Engineer: The site on this DUF982 domain-containing protein from an unclassified Sinorhizobium is mostly helical, mixing leucines, a methionine and a tryptophan with charged side chains. How does an antibody Fv cover the greasy parts while accommodating the charges?

The target: MEDRKPFDPLTFETGRKPGEWRDIGNTADVALWLMQEWRGDPDGEAYQTALKVCLWVLDGQLPADDAREAFKAALKEAGLFFRE

The starting Fv: VH: EVQLQQSGPELVQPGASVKISCKTSGYDITSSFMHWVKQSHGKSLEWIGGILPLVNFISYKQSFKDKATLTVDKSSSTAYMELNSLTSEDSAVYYCATVRRGYWGQGTLVTVSA VL: DILLTQSPAILSVSPGERVSFSCRASQSFTYRFHWFQQRINGSPRLLIEYISNLVSGIPSRFSGSGSGTDFTLTINSVESEDIADYYCQQNDVFLMTFGSGTKLEIK

Predicted structure:
Amino acid sequence: MEDRKPFDPLTFETGRKPGEWRDIGNTADVALWLMQEWRGDPDGEAYQTALKVCLWVLDGQLPADDAREAFKAALKEAGLFFRE
Amino acid sequence: EVQLQQSGPELVQPGASVKISCKTSGYDITSSFMHWVKQSHGKSLEWIGGILPLVNFISYKQSFKDKATLTVDKSSSTAYMELNSLTSEDSAVYYCATVRRGYWGQGTLVTVSA
Amino acid sequence: DILLTQSPAILSVSPGERVSFSCRASQSFTYRFHWFQQRINGSPRLLIEYISNLVSGIPSRFSGSGSGTDFTLTINSVESEDIADYYCQQNDVFLMTFGSGTKLEIK
Repeated sequence: MEDRKPFDPLTFETGRKPGEWRDIGNTADVALWLMQEWRGDPDGEAYQTALKVCLWVLDGQLPADDAREAFKAALKEAGLFFRE
Repeated sequence: EVQLQQSGPELVQPGASVKISCKTSGYDITSSFMHWVKQSHGKSLEWIGGILPLVNFISYKQSFKDKATLTVDKSSSTAYMELNSLTSEDSAVYYCATVRRGYWGQGTLVTVSA
Repeated sequence: DILLTQSPAILSVSPGERVSFSCRASQSFTYRFHWFQQRINGSPRLLIEYISNLVSGIPSRFSGSGSGTDFTLTINSVESEDIADYYCQQNDVFLMTFGSGTKLEIK
């Protein structure tokens, strides 16, 4: 559990299907989503930042809340909503 | 406590492949980056790439993308690097390392001879 | 890519002298900058992490400093056991870079 770097959960639009939402509460899951399921622009500045921040958090270099904030920024860039 | 034990030296012919192992103990191999580093005889260190198994992330230095393949076998706690299409330029000592924690394997000498 | 240029390639000093190793980065980056020692026939050993933080078990004669693109490793009073190669290193999740190295010799 600690290896996954948990944070206070949020719910977000996936962008895969209309009306599809998912809960997310840890950095490892955000990283996997960004690498495997992301529907936004892969060249987006906030997307690239979120991926790098997640990997730094997983390597113990940043606190988990930084990944949470970076993911929110990537969602905003992609025009996807979230609820905290 | 933490140990990285690498496979023994390899003497190989040009064009062959070699697979170097790095068996870990004393920590969870999935929770940190495992890096691979090349050191040519008497020269500086060159990063090859790194793997973070927890999220299936692999990154290579551009010059090694077609040369090296990094994998991890979680069940045996062993990381691997395969080098293909060997030439004399690949002759070197190769290290596995958890660079941030400061643990390095003992090195594996690869010698490519004609 | 960030290039780390170490100078000089060889430092030759007398026992007890203060010595400084220089490392210059091709572009400014954050605090993920480290120093390693490699004795002959040995694996690299982490000395200083995050520019200036002395690693547990490393003698206090070692120190690190710098910011921006210029970084320095210092040994206050060189001892014979310090004969080694010294490398700077920056850490990024997409690319890790080592400097070219500086060899320390004792006269």

Analyst: Every structure and outcome here is computed, so these effects are plausible but unconfirmed by measurement. Numbering is sequential along each chain, and binder residues carry VH or VL.

Engineer: VH L54N/VL Y50D: good idea or bad idea for binding?

Analyst: Bad idea; predicted binding drops. VH Leu54 rests against target Asp3 and Ala28, while VL Tyr50 only grazes target Gln61. The variant has no reliable pose, and either polar replacement could be responsible.

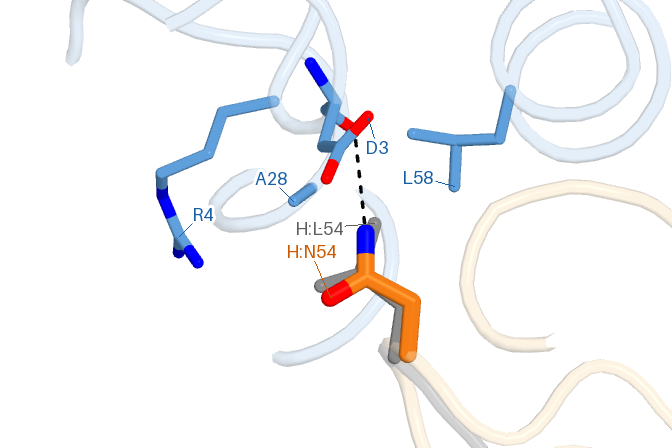
VH L54N beside target Asp3, Arg4, Ala28 and Leu58, with the old side chain gray, the new one orange and the target's residues blue. Throughout, dashed lines are the polar contacts of just the one model drawn; the text counts only contacts that most of the models share.

Engineer: Summarise the consequence of VH L54F/VL Y50F.

Analyst: Greatly reduced binding is predicted, with no settled pose. Phenylalanine keeps VH 54 hydrophobic, but its ring may fit poorly beside target Asp3 and Ala28. The hydroxyl removed at VL 50 cannot be judged separately.

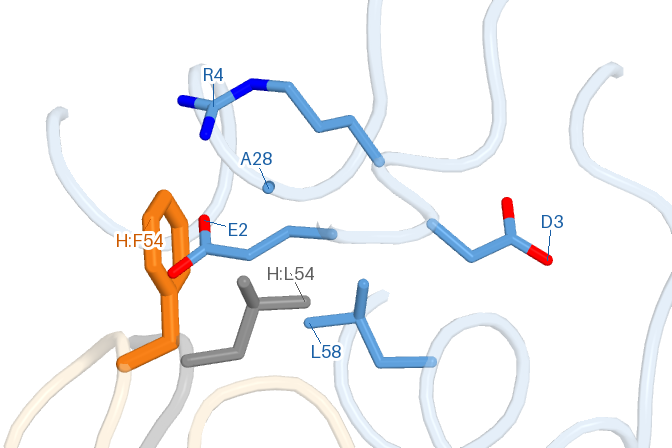
VH L54F near target Asp3, Arg4, Ala28 and Leu58.

Engineer: What would you expect from VL Y31F/F94V?

Analyst: Much weaker binding, probably. VL Tyr31 has no lasting target contact, whereas VL Phe94 lies against target Leu51, Lys52 and Leu55. Valine's shorter reach is the likelier cause, though the pose is uncertain and both changes come together.

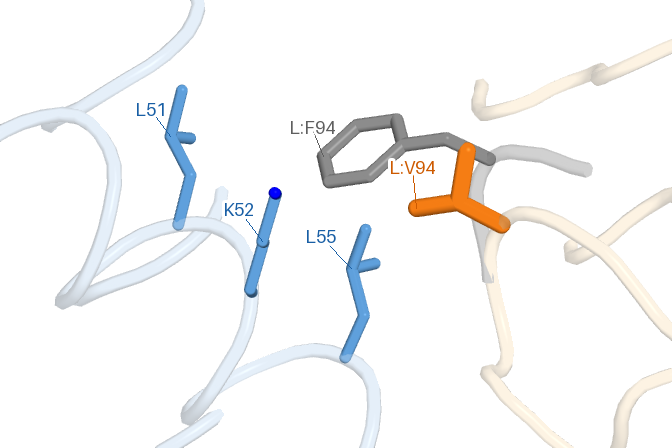
VL F94V with target Leu51, Lys52 and Leu55.

Engineer: What does VH L54Y/VL D92Q do to the strength of the complex?

Analyst: It weakens the modelled complex severely. VL Asp92 forms a salt bridge with target Lys52, which neutral glutamine cannot reproduce, and VH 54 gains a bulky ring. No dependable pose emerges.

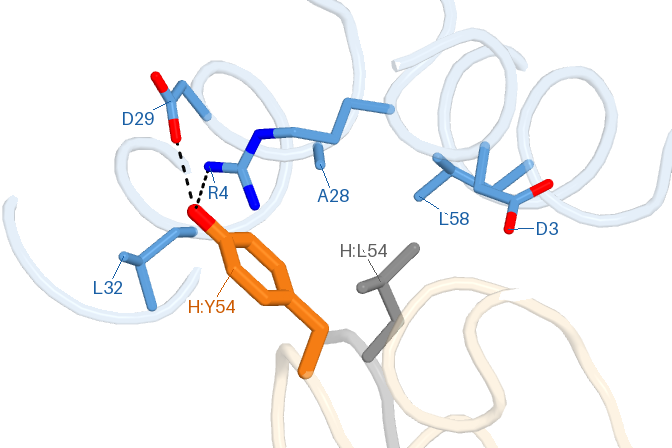
VH L54Y near target Asp3, Ala28, Asp29 and Leu32.

Engineer: Is VH L54Y alone a good idea?

Analyst: No, predicted binding falls, again without a clear pose. Leucine apparently suits the surface at target Asp3 and Ala28 better than tyrosine. The loss is smaller than with VL D92Q included, suggesting that the salt bridge matters too.

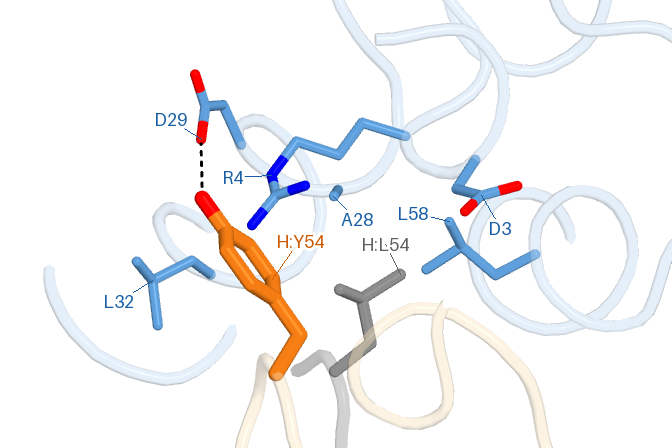
VH L54Y among target Asp3, Arg4, Ala28 and Leu58.

Engineer: Sum up VH F57D/VL D92S.

Analyst: Sharply reduced binding in the prediction. VH Phe57 covers target Met35 and Leu55, an unfavorable place to bury a carboxylate, and serine at VL 92 gives up the charge pairing with target Lys52. Either could explain why the design finds no stable placement.

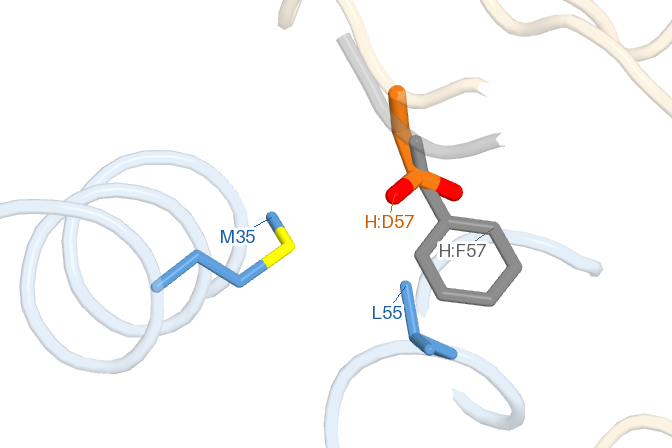
VH F57D laid onto the earlier design's pose, with target Met35 and Leu55.

Engineer: What should I expect with VH L54N/N56Q?

Analyst: Expect far weaker binding. VH Asn56 only brushes target Leu32 and Gln36, and the variant's contacts are unresolved. Every design replacing VH Leu54 so far fares worse, consistent with a preference for a medium aliphatic side chain, although only tyrosine is tested alone.

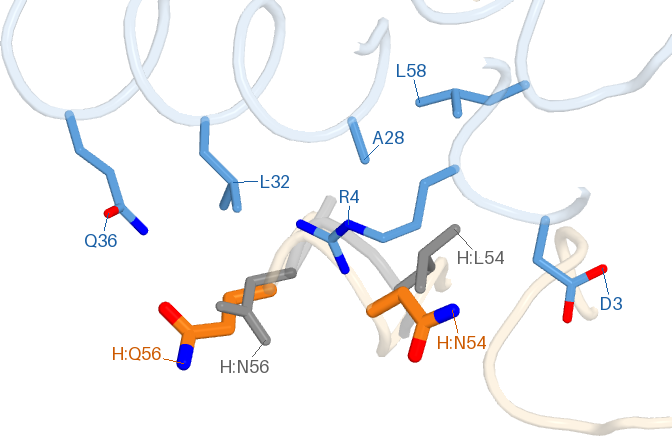
VH L54N/N56Q laid onto the earlier design's pose, near target Asp3, Ala28, Leu32 and Gln36.

Engineer: How does VL N91D affect the complex?

Analyst: It strengthens it greatly in the model, and this design becomes the parent sequence. VL Asn91 skims target Asp59 and Gln61, while the new aspartate makes no steady target contact. Elsewhere, VH Phe33 gains a backbone hydrogen bond to target Asp59. The benefit may therefore be indirect, through how the loops sit.

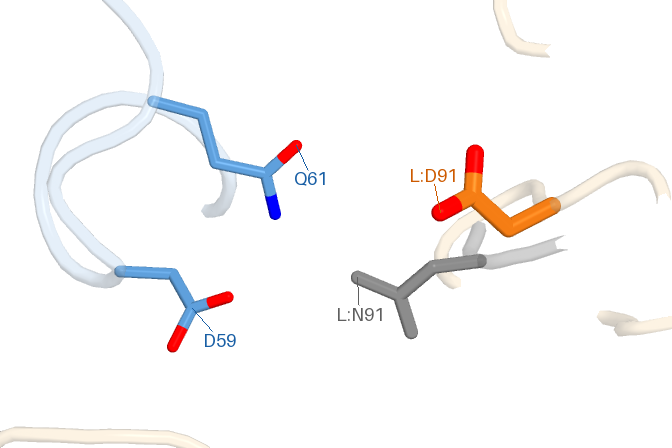
VL N91D with target Asp59 and Gln61.

Engineer: VH S31A/VL V93K: good idea or bad?

Analyst: Bad idea; computed binding drops steeply and the pose becomes unreliable. VH Ser31 sits against target Asp3, and VL Val93 nestles among target Lys52, Leu55 and Trp56. Lysine would bring positive charge to a largely nonpolar spot beside another lysine, though the lost serine hydroxyl may also count.

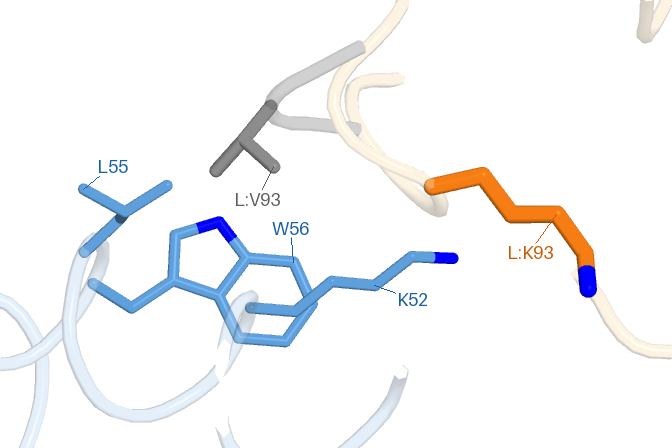
VL V93K laid onto the earlier design's pose, with target Lys52, Leu55 and Trp56.

Engineer: Summarise what VH R100G means for binding.

Analyst: Essentially unaltered predicted binding, so the parent sequence stays. VH Arg100 leans on target Gln61, which glycine scarcely reaches, and VH Val55 loses touch with target Ala31. Neither contact seems to contribute much here.

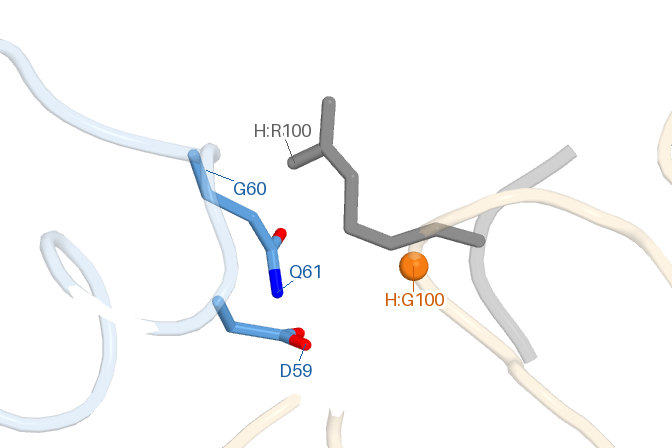
VH R100G beside target Asp59, Gly60 and Gln61.

Engineer: What would you expect of VH V99L/VL Y50F?

Analyst: Stronger binding, probably, and both substitutions enter the parent sequence. Neither valine nor leucine at VH 99 holds a target contact. VL Tyr50 by now hydrogen-bonds to target Gln61, whereas phenylalanine only grazes it, and VH Val55 loses target Ala31. These contacts do not explain the gain, and neither substitution can claim it alone.

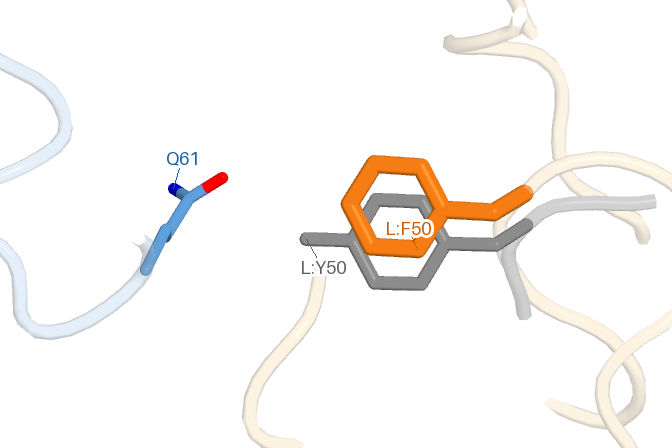
VL Y50F next to target Gln61.

Engineer: What does VH S32T/F33R do to the complex?

Analyst: It weakens it greatly in the prediction. VH Thr32 gains a hydrogen bond to target Asp59, which serine hardly touches, and VL Asp91 now meets target Trp56. VH Arg33 keeps the backbone hydrogen bond to target Asp59 but loses phenylalanine's packing on that residue and target Leu55. The ring's cover may be worth more than the new contacts.

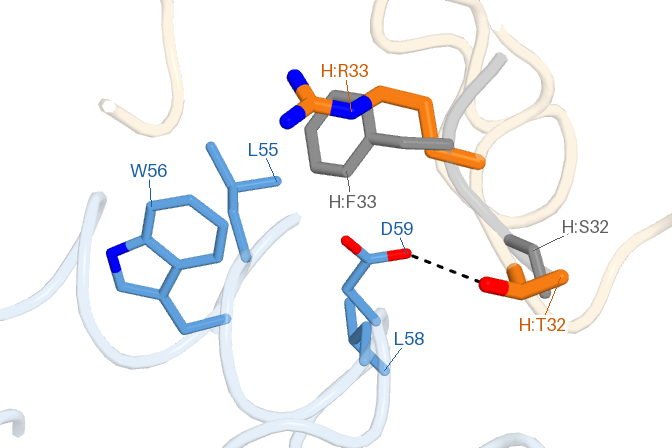
VH S32T/F33R with target Leu55, Trp56, Leu58 and Asp59.

Engineer: Is VL F94V by itself a good idea?

Analyst: No, predicted binding plunges. In this parent sequence VL Phe94 spans target Leu51 and Lys52, but valine reaches only the lysine. VH Phe33 also loses its backbone hydrogen bond, though VH Val55 regains target Ala31. The large ring likely both covers the leucine and steadies the wider interface.

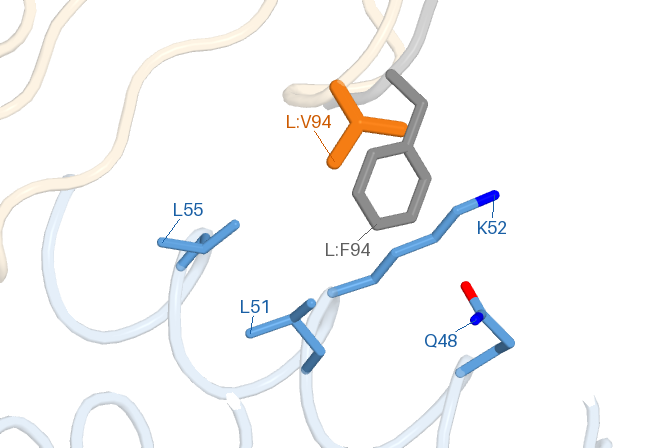
VL F94V near target Gln48, Leu51, Lys52 and Leu55.

Engineer: Sum up the effect of VH F33L/F57Y.

Analyst: Reduced binding is predicted. VH Leu33 keeps both interactions with target Asp59 but no longer reaches target Leu55, while VH Tyr57 still covers target Met35 and Leu55. Added packing by VH Leu54, VH Val55 and VL Phe94 does not compensate. As with arginine, losing the VH 33 ring is a plausible cause, but the tyrosine hydroxyl could share the blame.

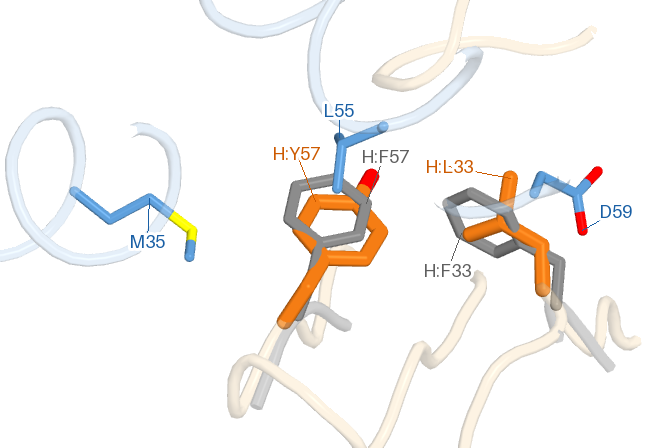
VH F33L/F57Y with target Met35, Leu55 and Asp59.

Engineer: What would you expect from VH D28N/VL M96N?

Analyst: Expect stronger binding, so both substitutions join the parent sequence. VH Asp28 places a negative charge near target Asp3, and asparagine replaces that repulsion with a hydrogen bond. VH Val55 regains target Ala31, while VH Leu52 loses target Leu58. Charge relief is the natural inference, but VL 96, without steady target contact before or after, could contribute indirectly.

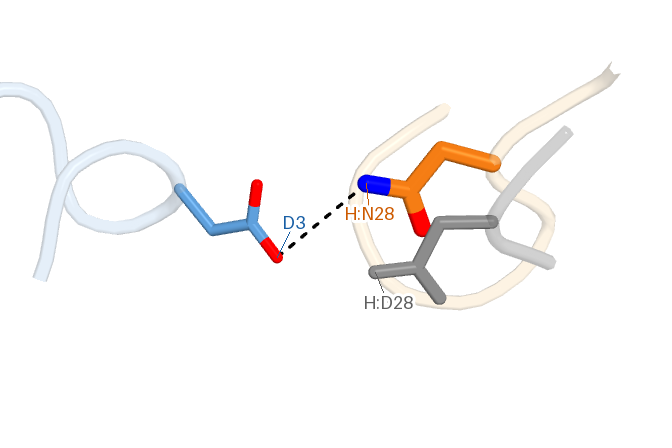
VH D28N beside target Asp3.

Engineer: Which design is best overall?

Analyst: That one, combining VH D28N/V99L with VL Y50F/N91D/M96N. It has a confidently modelled interface and is predicted to bind far better than the starting design.

Its sequence: VH: EVQLQQSGPELVQPGASVKISCKTSGYNITSSFMHWVKQSHGKSLEWIGGILPLVNFISYKQSFKDKATLTVDKSSSTAYMELNSLTSEDSAVYYCATLRRGYWGQGTLVTVSA VL: DILLTQSPAILSVSPGERVSFSCRASQSFTYRFHWFQQRINGSPRLLIEFISNLVSGIPSRFSGSGSGTDFTLTINSVESEDIADYYCQQDDVFLNTFGSGTKLEIK

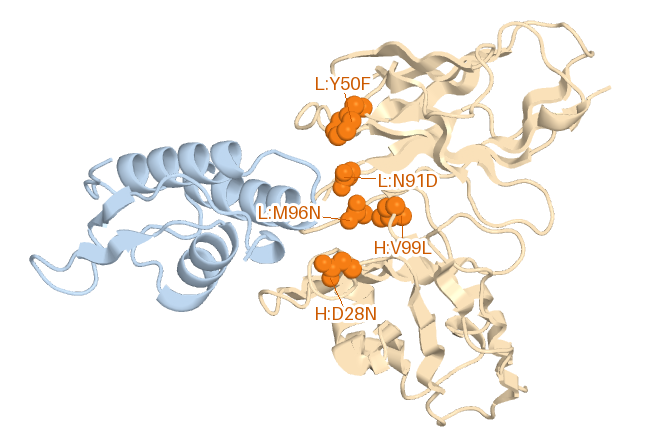
The whole final complex, with the target pale blue, the binder pale orange and side chains that differ from the start as orange spheres.

Engineer: So what does this target want from a binder?

Analyst: The predictions favor nonpolar cover over its helices: aromatic rings at VL 94 for target Leu51 and Lys52, at VH 33 for target Leu55 and Asp59, and probably at VH 57 for target Met35 and Leu55. Aliphatic side chains complete the surface, with VH Leu54 by target Asp3, VH Val55 across target Ala28, Ala31, Leu32, Met35 and Leu58, and VL Val93 against target Trp56.

Around that core, they favor an acid at VL 92 facing target Lys52, a neutral hydrogen-bonding amide at VH 28 facing target Asp3, and aspartate at VL 91, apparently acting indirectly. VH 100 looks tolerant. The predictions argue against shrinking VL Phe94 or putting tyrosine at VH 54 and, less directly, against charges on the hydrophobic patch or an acid beside target Asp3.